Client: The most distinctive residue at this site is a phenylalanine that sits among leucine and valine side chains on a target helix. The target is a STAS/SEC14 domain-containing protein from Gilvibacter, possibly just one domain of it.

Target: MYFKESNYANQAIETLELPYATFYFLDNIIISEIAQGVTYSLEKAYPMIEMAKQIYGTDAEVGYISNRVHQYAVKPRDWMRFFKDNSCVKAVGLVSYTPVGLTNILFEKVFIPTSTKRFSSLDHAIAWTRSRIDPNPRLQQLIG

Starting minibinder, 84 residues: PLALLRRLLRRIRAVYRRYANTDDEDDQARYSRALIRLFERFGAVALAGPYTPEVVALLFETEDVIDAFAPLRRRHRRRRRARR

Backbone model:
């Protein structure tokens, strides 16, 4: 299920659309939908990282959700590279819809250095991730 | 590929037990590296398919080991960093 089809679609405070991915920014949660056939890398994550800093500040704790509506490639060990400078990510939800996606997620989880859970439902992933991240009262006041 | 995946999972479980039961930092590092290599081999075999119900069941069993391993590995790495 695409994020736009979820029960949370109206909660995005910002959307970043790129040729290779769309990123939705909720209250301290980032949801990615990477395009079919992309080889995803740390360099491709930089625009999302910069926008997260603008929206949440550099000290915020955030959740990240990979909504894998399309098949794309990432090296499992690259998760350690992503976290080297992004320790603000305190929960990771990985949503897959296929057995191939399930297999890829299992071995990526080994390299994710924070709380991580696999889902087959985007709405369940959002709910779980939200429960792991303390709400930021100042940010909630700013975004309404 | 089912028989190979079953053999790999048996080794994963055996190495995990050694990892979980040692207080020696060098053994923790050694068993952790061995586990990660076994997870990678398991993944490579599984990705080649086919995905039968029996293979999918082994994926879930392997996930149980990964879910036990990851938080323990994080705890061990924090302890090593704190001692420096």
């Amino acid at each position: 299920m695409y994020f736009k089809e979820s029960n949370y679609a109206n909660q995005a405070i910002e959307t970043l659309e790129l040729p290779y991915a769309t990123f939705y920014f909720l209250d301290n949660i980032i949801i990615s939908e990477i395009a079919q056939g992309v080889t995803y890398s740390l360099e491709k994550a930089y625009p999302m990282i910069e926008m997260a800093k603008q929206i949440y500040g550099t000290d915020a704790e955030v959740g990240y959700i990979s909504n894998r509506v399309h098949q794309y490639a990432v090296k499992p060990r690259d998760w350690m590279r992503f976290f080297k400078d992004n320790s603000c990510v305190k929960a990771v939800g990985l949503v897959s819809y296929t057995p191939v996606g399930l297999t890829n997620i299992l071995f990526e989880k080994v390299f994710i250095p924070t709380s991580t859970k696999r889902f087959s439902s985007l709405d369940h992933a959002i709910a779980w991730t939200r429960s792991r991240i303390d709400p930021n009262p100042r940010l909630q006041q700013l975004i309404g | 590929p089912l028989a190979l995946l079953r053999r790999l999972l048996r080794r994963i479980r055996a190495v995990y037990r050694r990892y979980a039961n040692t207080d020696d930092e060098d053994d923790q590092a050694r068993y952790s590296r061995a586990l990660i290599r076994l997870f990678e081999r398991f993944g490579a075999v599984a990705l080649a398919g086919p995905y039968t119900p029996e293979v999918v069941a082994l994926l879930f069993e392997t996930e149980d080991v990964i879910d036990a391993f990851a938080p323990l590995r994080r705890r061990h790495r924090r302890r090593r960093r704190a001692r420096r």

Consultant: That is target F107. Its helix also presents L102, T103, L106, K109, V110 and F111, which the binder meets with its second and third helices and the loop between them. All structures and binding effects here are computational calls from a predicted interface, not measurements. Each candidate changes the template, meaning the best design so far.

Client: Does E40D+R74E improve binding to the target?

Consultant: No, it is predicted to make binding worse. On the binder's second helix, D40 keeps the salt bridge to target R77. On the third, E74 gives up arginine's packing on target P113 and its hydrogen bond to the T114 backbone. That loss may matter, but the changes aren't separated.

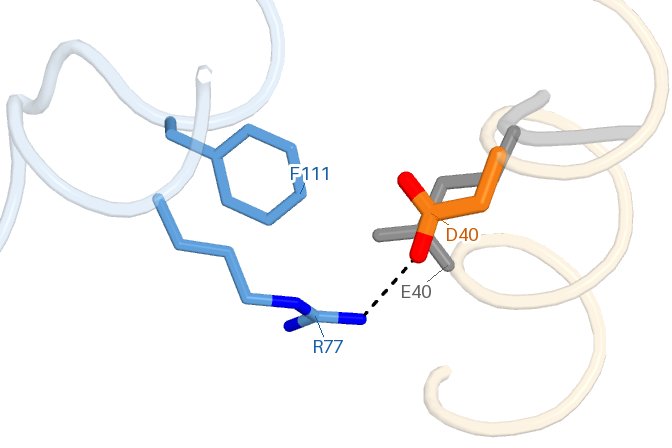
E40D near target R77 and F111, with the old side chain gray, the new one orange and target residues blue. Throughout, dashed lines are the polar contacts of just the one model drawn; the text goes by what most predictions agree on, which may be fewer bonds.

Client: Is F42W+L59V expected to be affinity-enhancing or affinity-reducing?

Consultant: Expected to be strongly reducing. Binder F42, on the second helix, has no stable contact, and tryptophan only grazes target T103 and L106. V59, on the third, still meets target L102 and L106, though a shorter side chain may fill that space less well. Either change could be responsible.

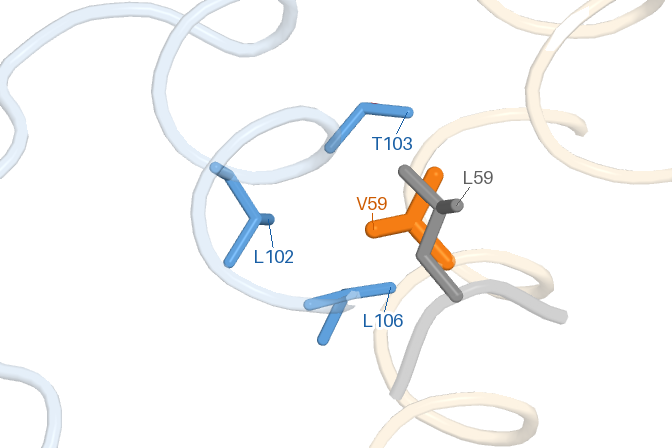
L59V beside target L102, T103 and L106.

Client: Would L59T alone be preferred over the template for engaging the target?

Consultant: No, the template is predicted to bind far better. Threonine contacts target T103, L106 and F107, but both it and binder F60 lose L102. This greasy patch probably suits leucine's reach better than a short, partly polar side chain.

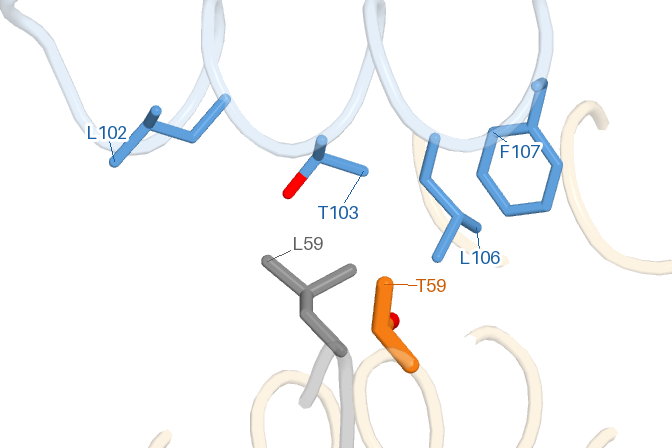
L59T among target L102, T103, L106 and F107.

Client: Does I66V+D67I improve binding?

Consultant: No, predicted binding is much worse. In the template's third helix, I66 rests against target L106 and V110 while D67 pairs with K109. The candidate trims the first and removes the second's charge. It has no reliable docked position, so its contacts can't be read.

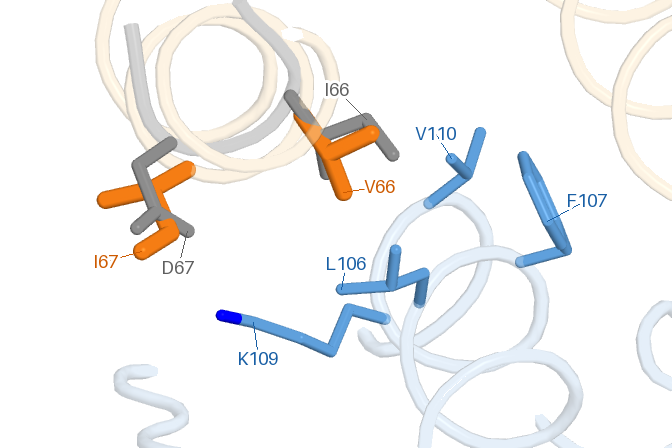
I66V+D67I laid onto the earlier design's pose, near target L106, K109 and V110.

Client: Is E40Y+Y51W expected to enhance or reduce affinity?

Consultant: Expected to reduce it sharply. Y40 trades the salt bridge with target R77 for packing against P76, F107 and F111. In the binder's loop, W51 keeps target P99 and T103 but loses V100 and tyrosine's hydrogen bond to T103. Either larger side chain may fit poorly.

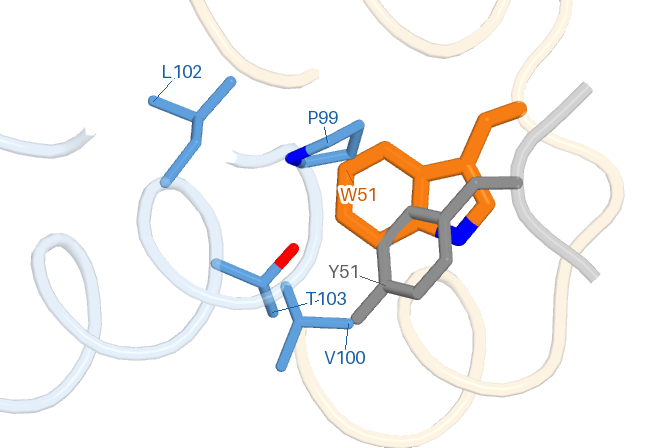
Y51W beside target P99, V100, L102 and T103.

Client: Would F69Y be preferred over the template?

Consultant: No; neither is predicted to bind better. Both rings only brush target V110 from the binder's third helix, so the added hydroxyl seems to have little to do. The starting design remains the template.

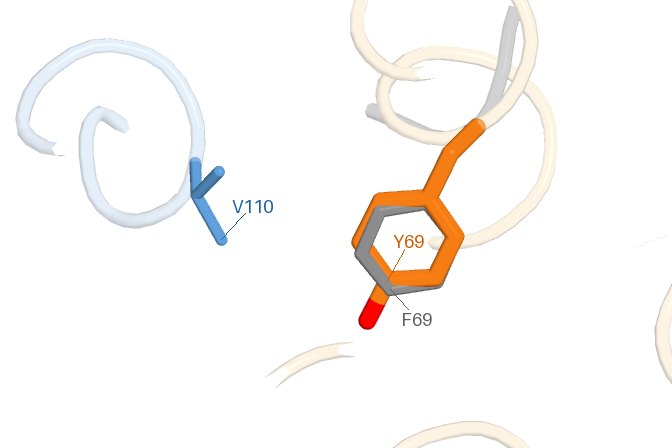
F69Y next to target V110.

Client: Does Y51F improve binding?

Consultant: Yes, it is predicted to, and it becomes the template. The ring stays on target P99 and V100 but gives up T103, hydrogen bond included. Binder L47 gains V100 and L59 gains T103, while E40 loses its salt bridge to target R77. Removing the hydroxyl may let this mostly nonpolar end of the interface settle more snugly.

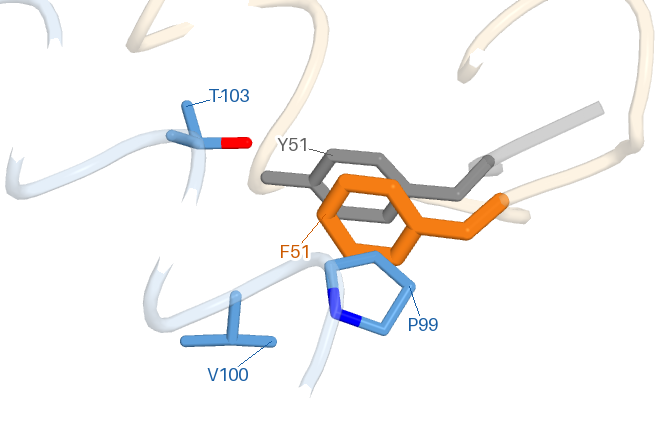
Y51F beside target P99, V100 and T103.

Client: Is I36T+R74Q expected to enhance or reduce affinity?

Consultant: Expected to reduce it. Binder I36, on the second helix, lies against target V110 and F111; threonine keeps only F111. Q74 swaps packing on target P113 for a hydrogen bond to its backbone, and binder F69 loses V110. Thinner nonpolar contact may be the cost, from either change.

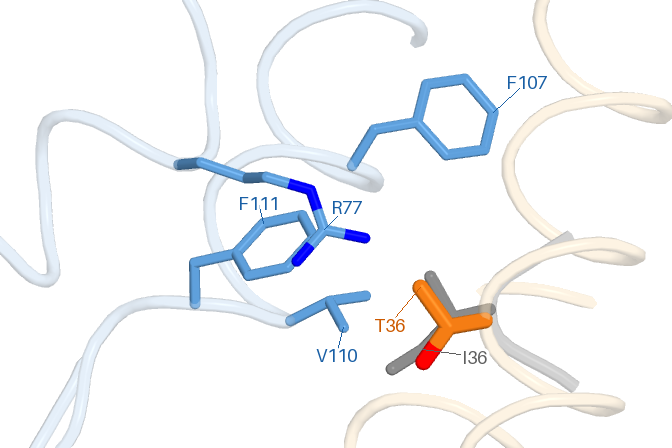
I36T near target F107, V110 and F111.

Client: Would L47H+F60W be preferred over the template?

Consultant: No, the template is predicted to bind much better. On the binder's second helix, the more polar H47 keeps target V100 but loses T103. On the third, F60 sits against target L102 and R118, which tryptophan hardly reaches despite its size. Both positions seem to fit less well.

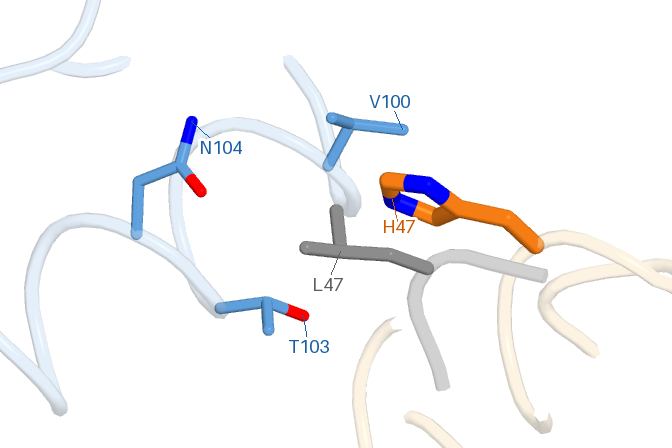
L47H beside target V100, T103 and N104.

Client: Does E40L improve binding?

Consultant: No, it makes predicted binding worse. E40 now leans on target F107; leucine keeps that and adds F111. Binder L47 also gains F107, while F69 loses V110. Leucine looks a natural partner for these rings, so the contacts don't explain the decline.

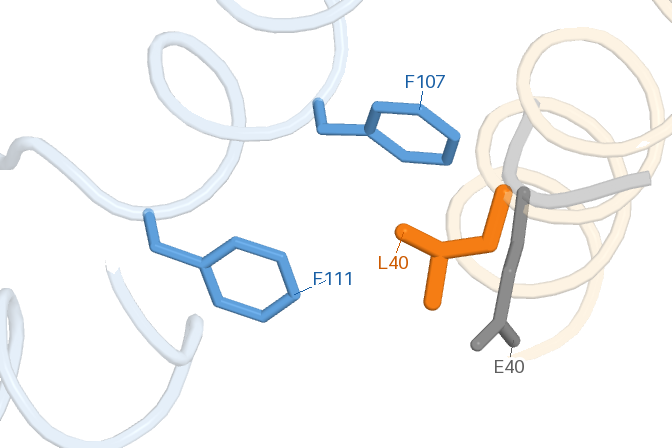
E40L beside target F107 and F111.

Client: Is E63W+F69M expected to enhance or reduce affinity?

Consultant: Expected to reduce it greatly. Binder E63, on the third helix, lies against target L106 and forms salt bridges with K109 and R118, which tryptophan cannot do. M69 replaces a ring that now rests on target V110. No dependable pose emerges, so the lost charge is only a suspect.

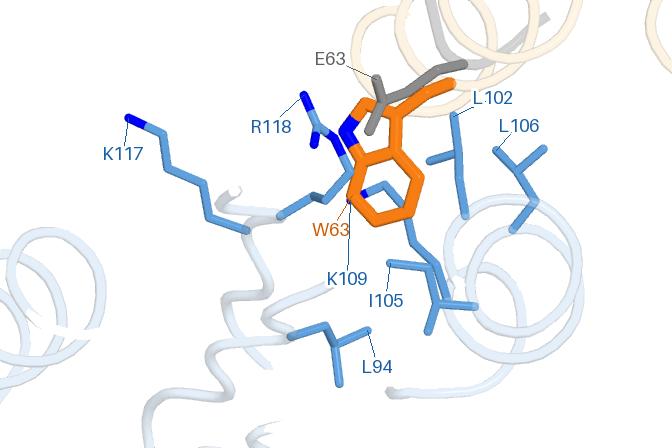
E63W near target L106, K109 and R118.

Client: Would E40Q be preferred over the template?

Consultant: No, the template is predicted to bind better. Glutamine keeps target F107, but binder F69 loses V110 and R74 loses P113. Since leucine also falls short, glutamate's charge may help near target R77 even without a steady salt bridge.

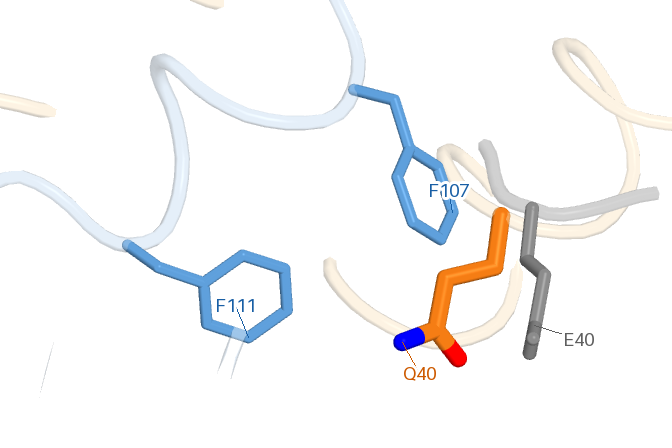
E40Q beside target F107 and F111.

Client: Does F51L+R73Q improve binding?

Consultant: No, predicted binding is far worse. L51 still meets target P99 and V100, though without a flat ring. On the binder's third helix, Q73 loses arginine's hydrogen bond to the target V110 backbone. Binder I36 and F69 also leave V110, so that region may be loosening.

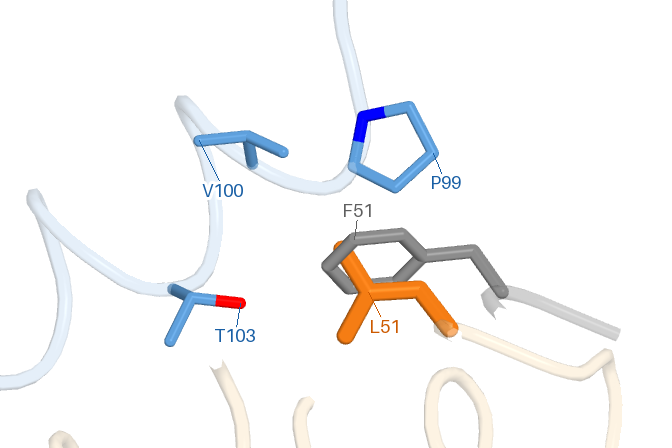
F51L beside target P99, V100 and T103.

Client: Is E40Q+L59Y expected to enhance or reduce affinity?

Consultant: Expected to reduce it sharply. Q40 stays on target F107. Y59 keeps L102 and L106, exchanges T103 for R118 and hydrogen-bonds to the L102 backbone. However, binder F51 loses V100 and F60 loses L102. E40Q alone costs less, suggesting that the bulky tyrosine displaces its neighbors.

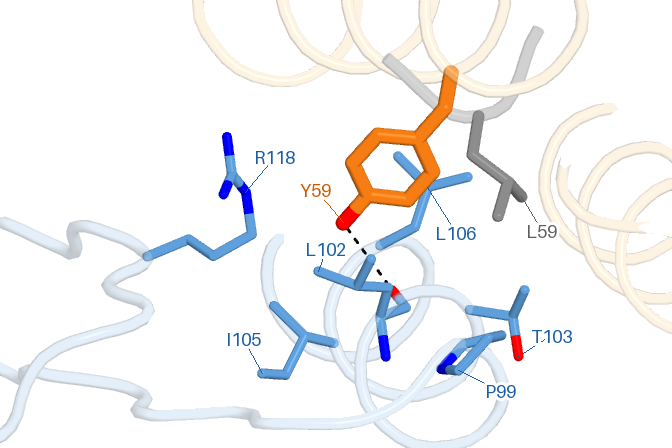
L59Y among target L102, T103, L106 and R118.

Client: Would I36V+R74H be preferred over the template?

Consultant: Yes, it is predicted to bind better, and both changes join Y51F in the template. Binder residue 36 moves from target V110 and F111 to F107, which binder F39 also picks up. H74 keeps the packing on target P113 and adds a hydrogen bond to its backbone, a plausible use of a compact polar ring. The credit can't be divided.

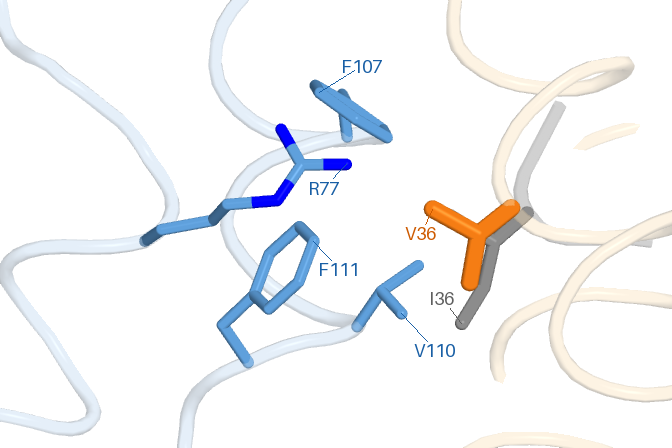
I36V near target F107, V110 and F111.

Client: Does A70N+H74R improve binding?

Consultant: No, it is predicted to be much worse. Binder A70, on the third helix, just skims target K109 and V110; asparagine hydrogen-bonds to the K109 backbone. R74 loses histidine's hydrogen bond and only grazes target I112, P113 and T114. Either change might unseat this end of the helix.

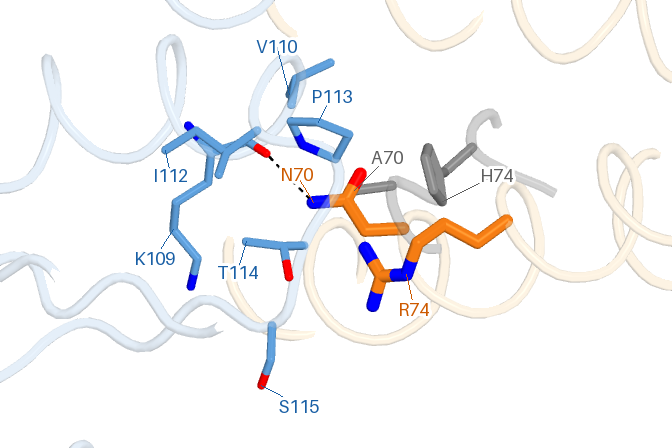
A70N+H74R near target K109, V110, P113 and T114.

Client: Is V56W expected to enhance or reduce affinity?

Consultant: Expected to reduce it greatly. Binder V56, on the third helix, has no lasting target contact. Tryptophan reaches target P99 and L102, but binder L59 loses T103 and V36 loses F107. The large ring may wedge the partners out of register.

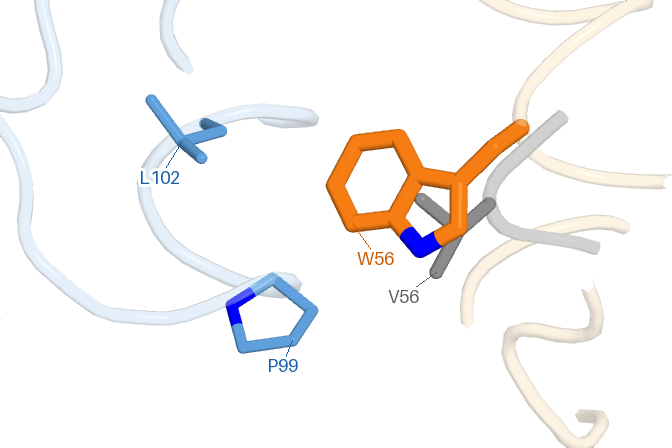
V56W beside target P99 and L102.

Client: Would A70N alone be preferred over the template?

Consultant: No, the template is predicted to bind far better. The hydrogen bond to the target K109 backbone appears again, but binder V36 and F39 lose F107 and F69 loses V110. This change is enough to do harm, probably because the position has little room beyond alanine.

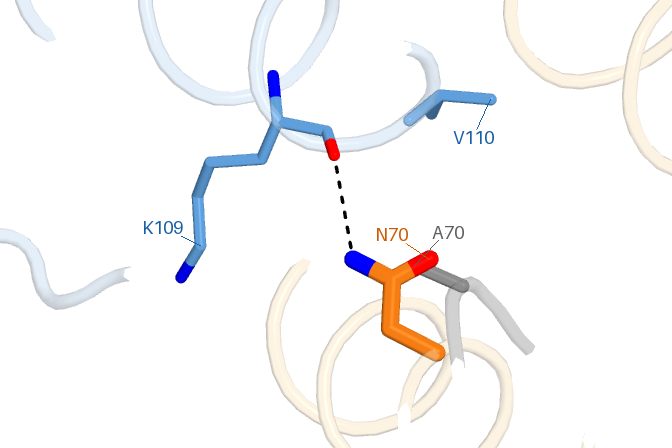
A70N beside target K109 and V110.

Client: Does H74R+R79E improve binding?

Consultant: No, predicted binding is far worse. Arginine again trades histidine's hold on target P113 for glancing contacts. Binder residue 79, further along the third helix, has no stable target contact in either form. That points toward H74R, although the charge reversal could act indirectly.

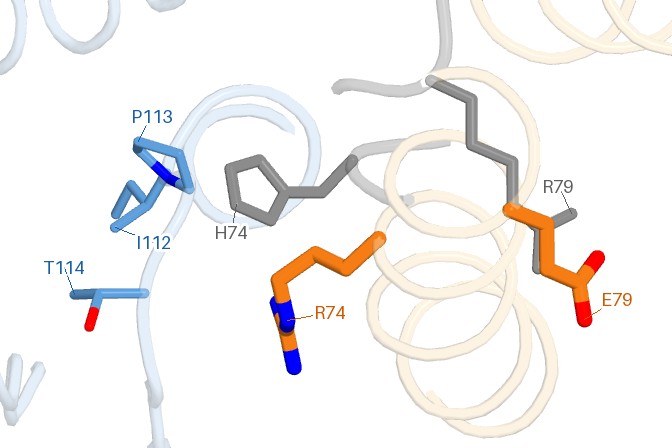
H74R near target I112, P113 and T114.

Client: Which design comes out best?

Consultant: The one carrying I36V+Y51F+R74H. It is predicted to bind far better than the start, with a confidently modelled interface.

Final design: PLALLRRLLRRIRAVYRRYANTDDEDDQARYSRALVRLFERFGAVALAGPFTPEVVALLFETEDVIDAFAPLRHRHRRRRRARR

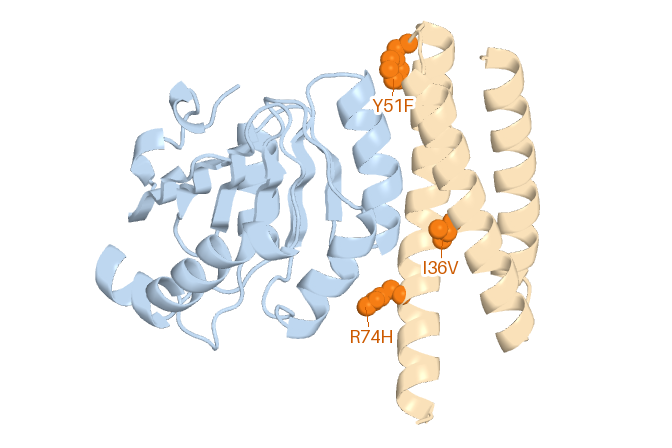
The final complex, target pale blue and binder pale orange, with side chains that differ from the start as orange spheres.

Client: So what does this target want from a binder?

Consultant: The predictions favor close nonpolar packing along the target helix. Binder F51 covers P99 and V100, where phenylalanine beats tyrosine. L47, L59, F60 and I66 cover the stretch from V100 to V110, with leucine at 59 faring better than every smaller or larger replacement tried. V36 and F39 meet target F107, as does E40, which is preferred to leucine or glutamine.

At the edges, the favored design sets acidic E63 and D67 against target K109 and R118, and has R73 and H74 hydrogen-bonding to the backbone at V110 and P113. Support for those residues comes only from paired changes. Binder position 69 accepts phenylalanine or tyrosine.

The predictions argue against added bulk at binder 56 and 70, and against threonine at 59. They also disfavor gaining a new hydrogen bond or contact at the expense of the packing around it.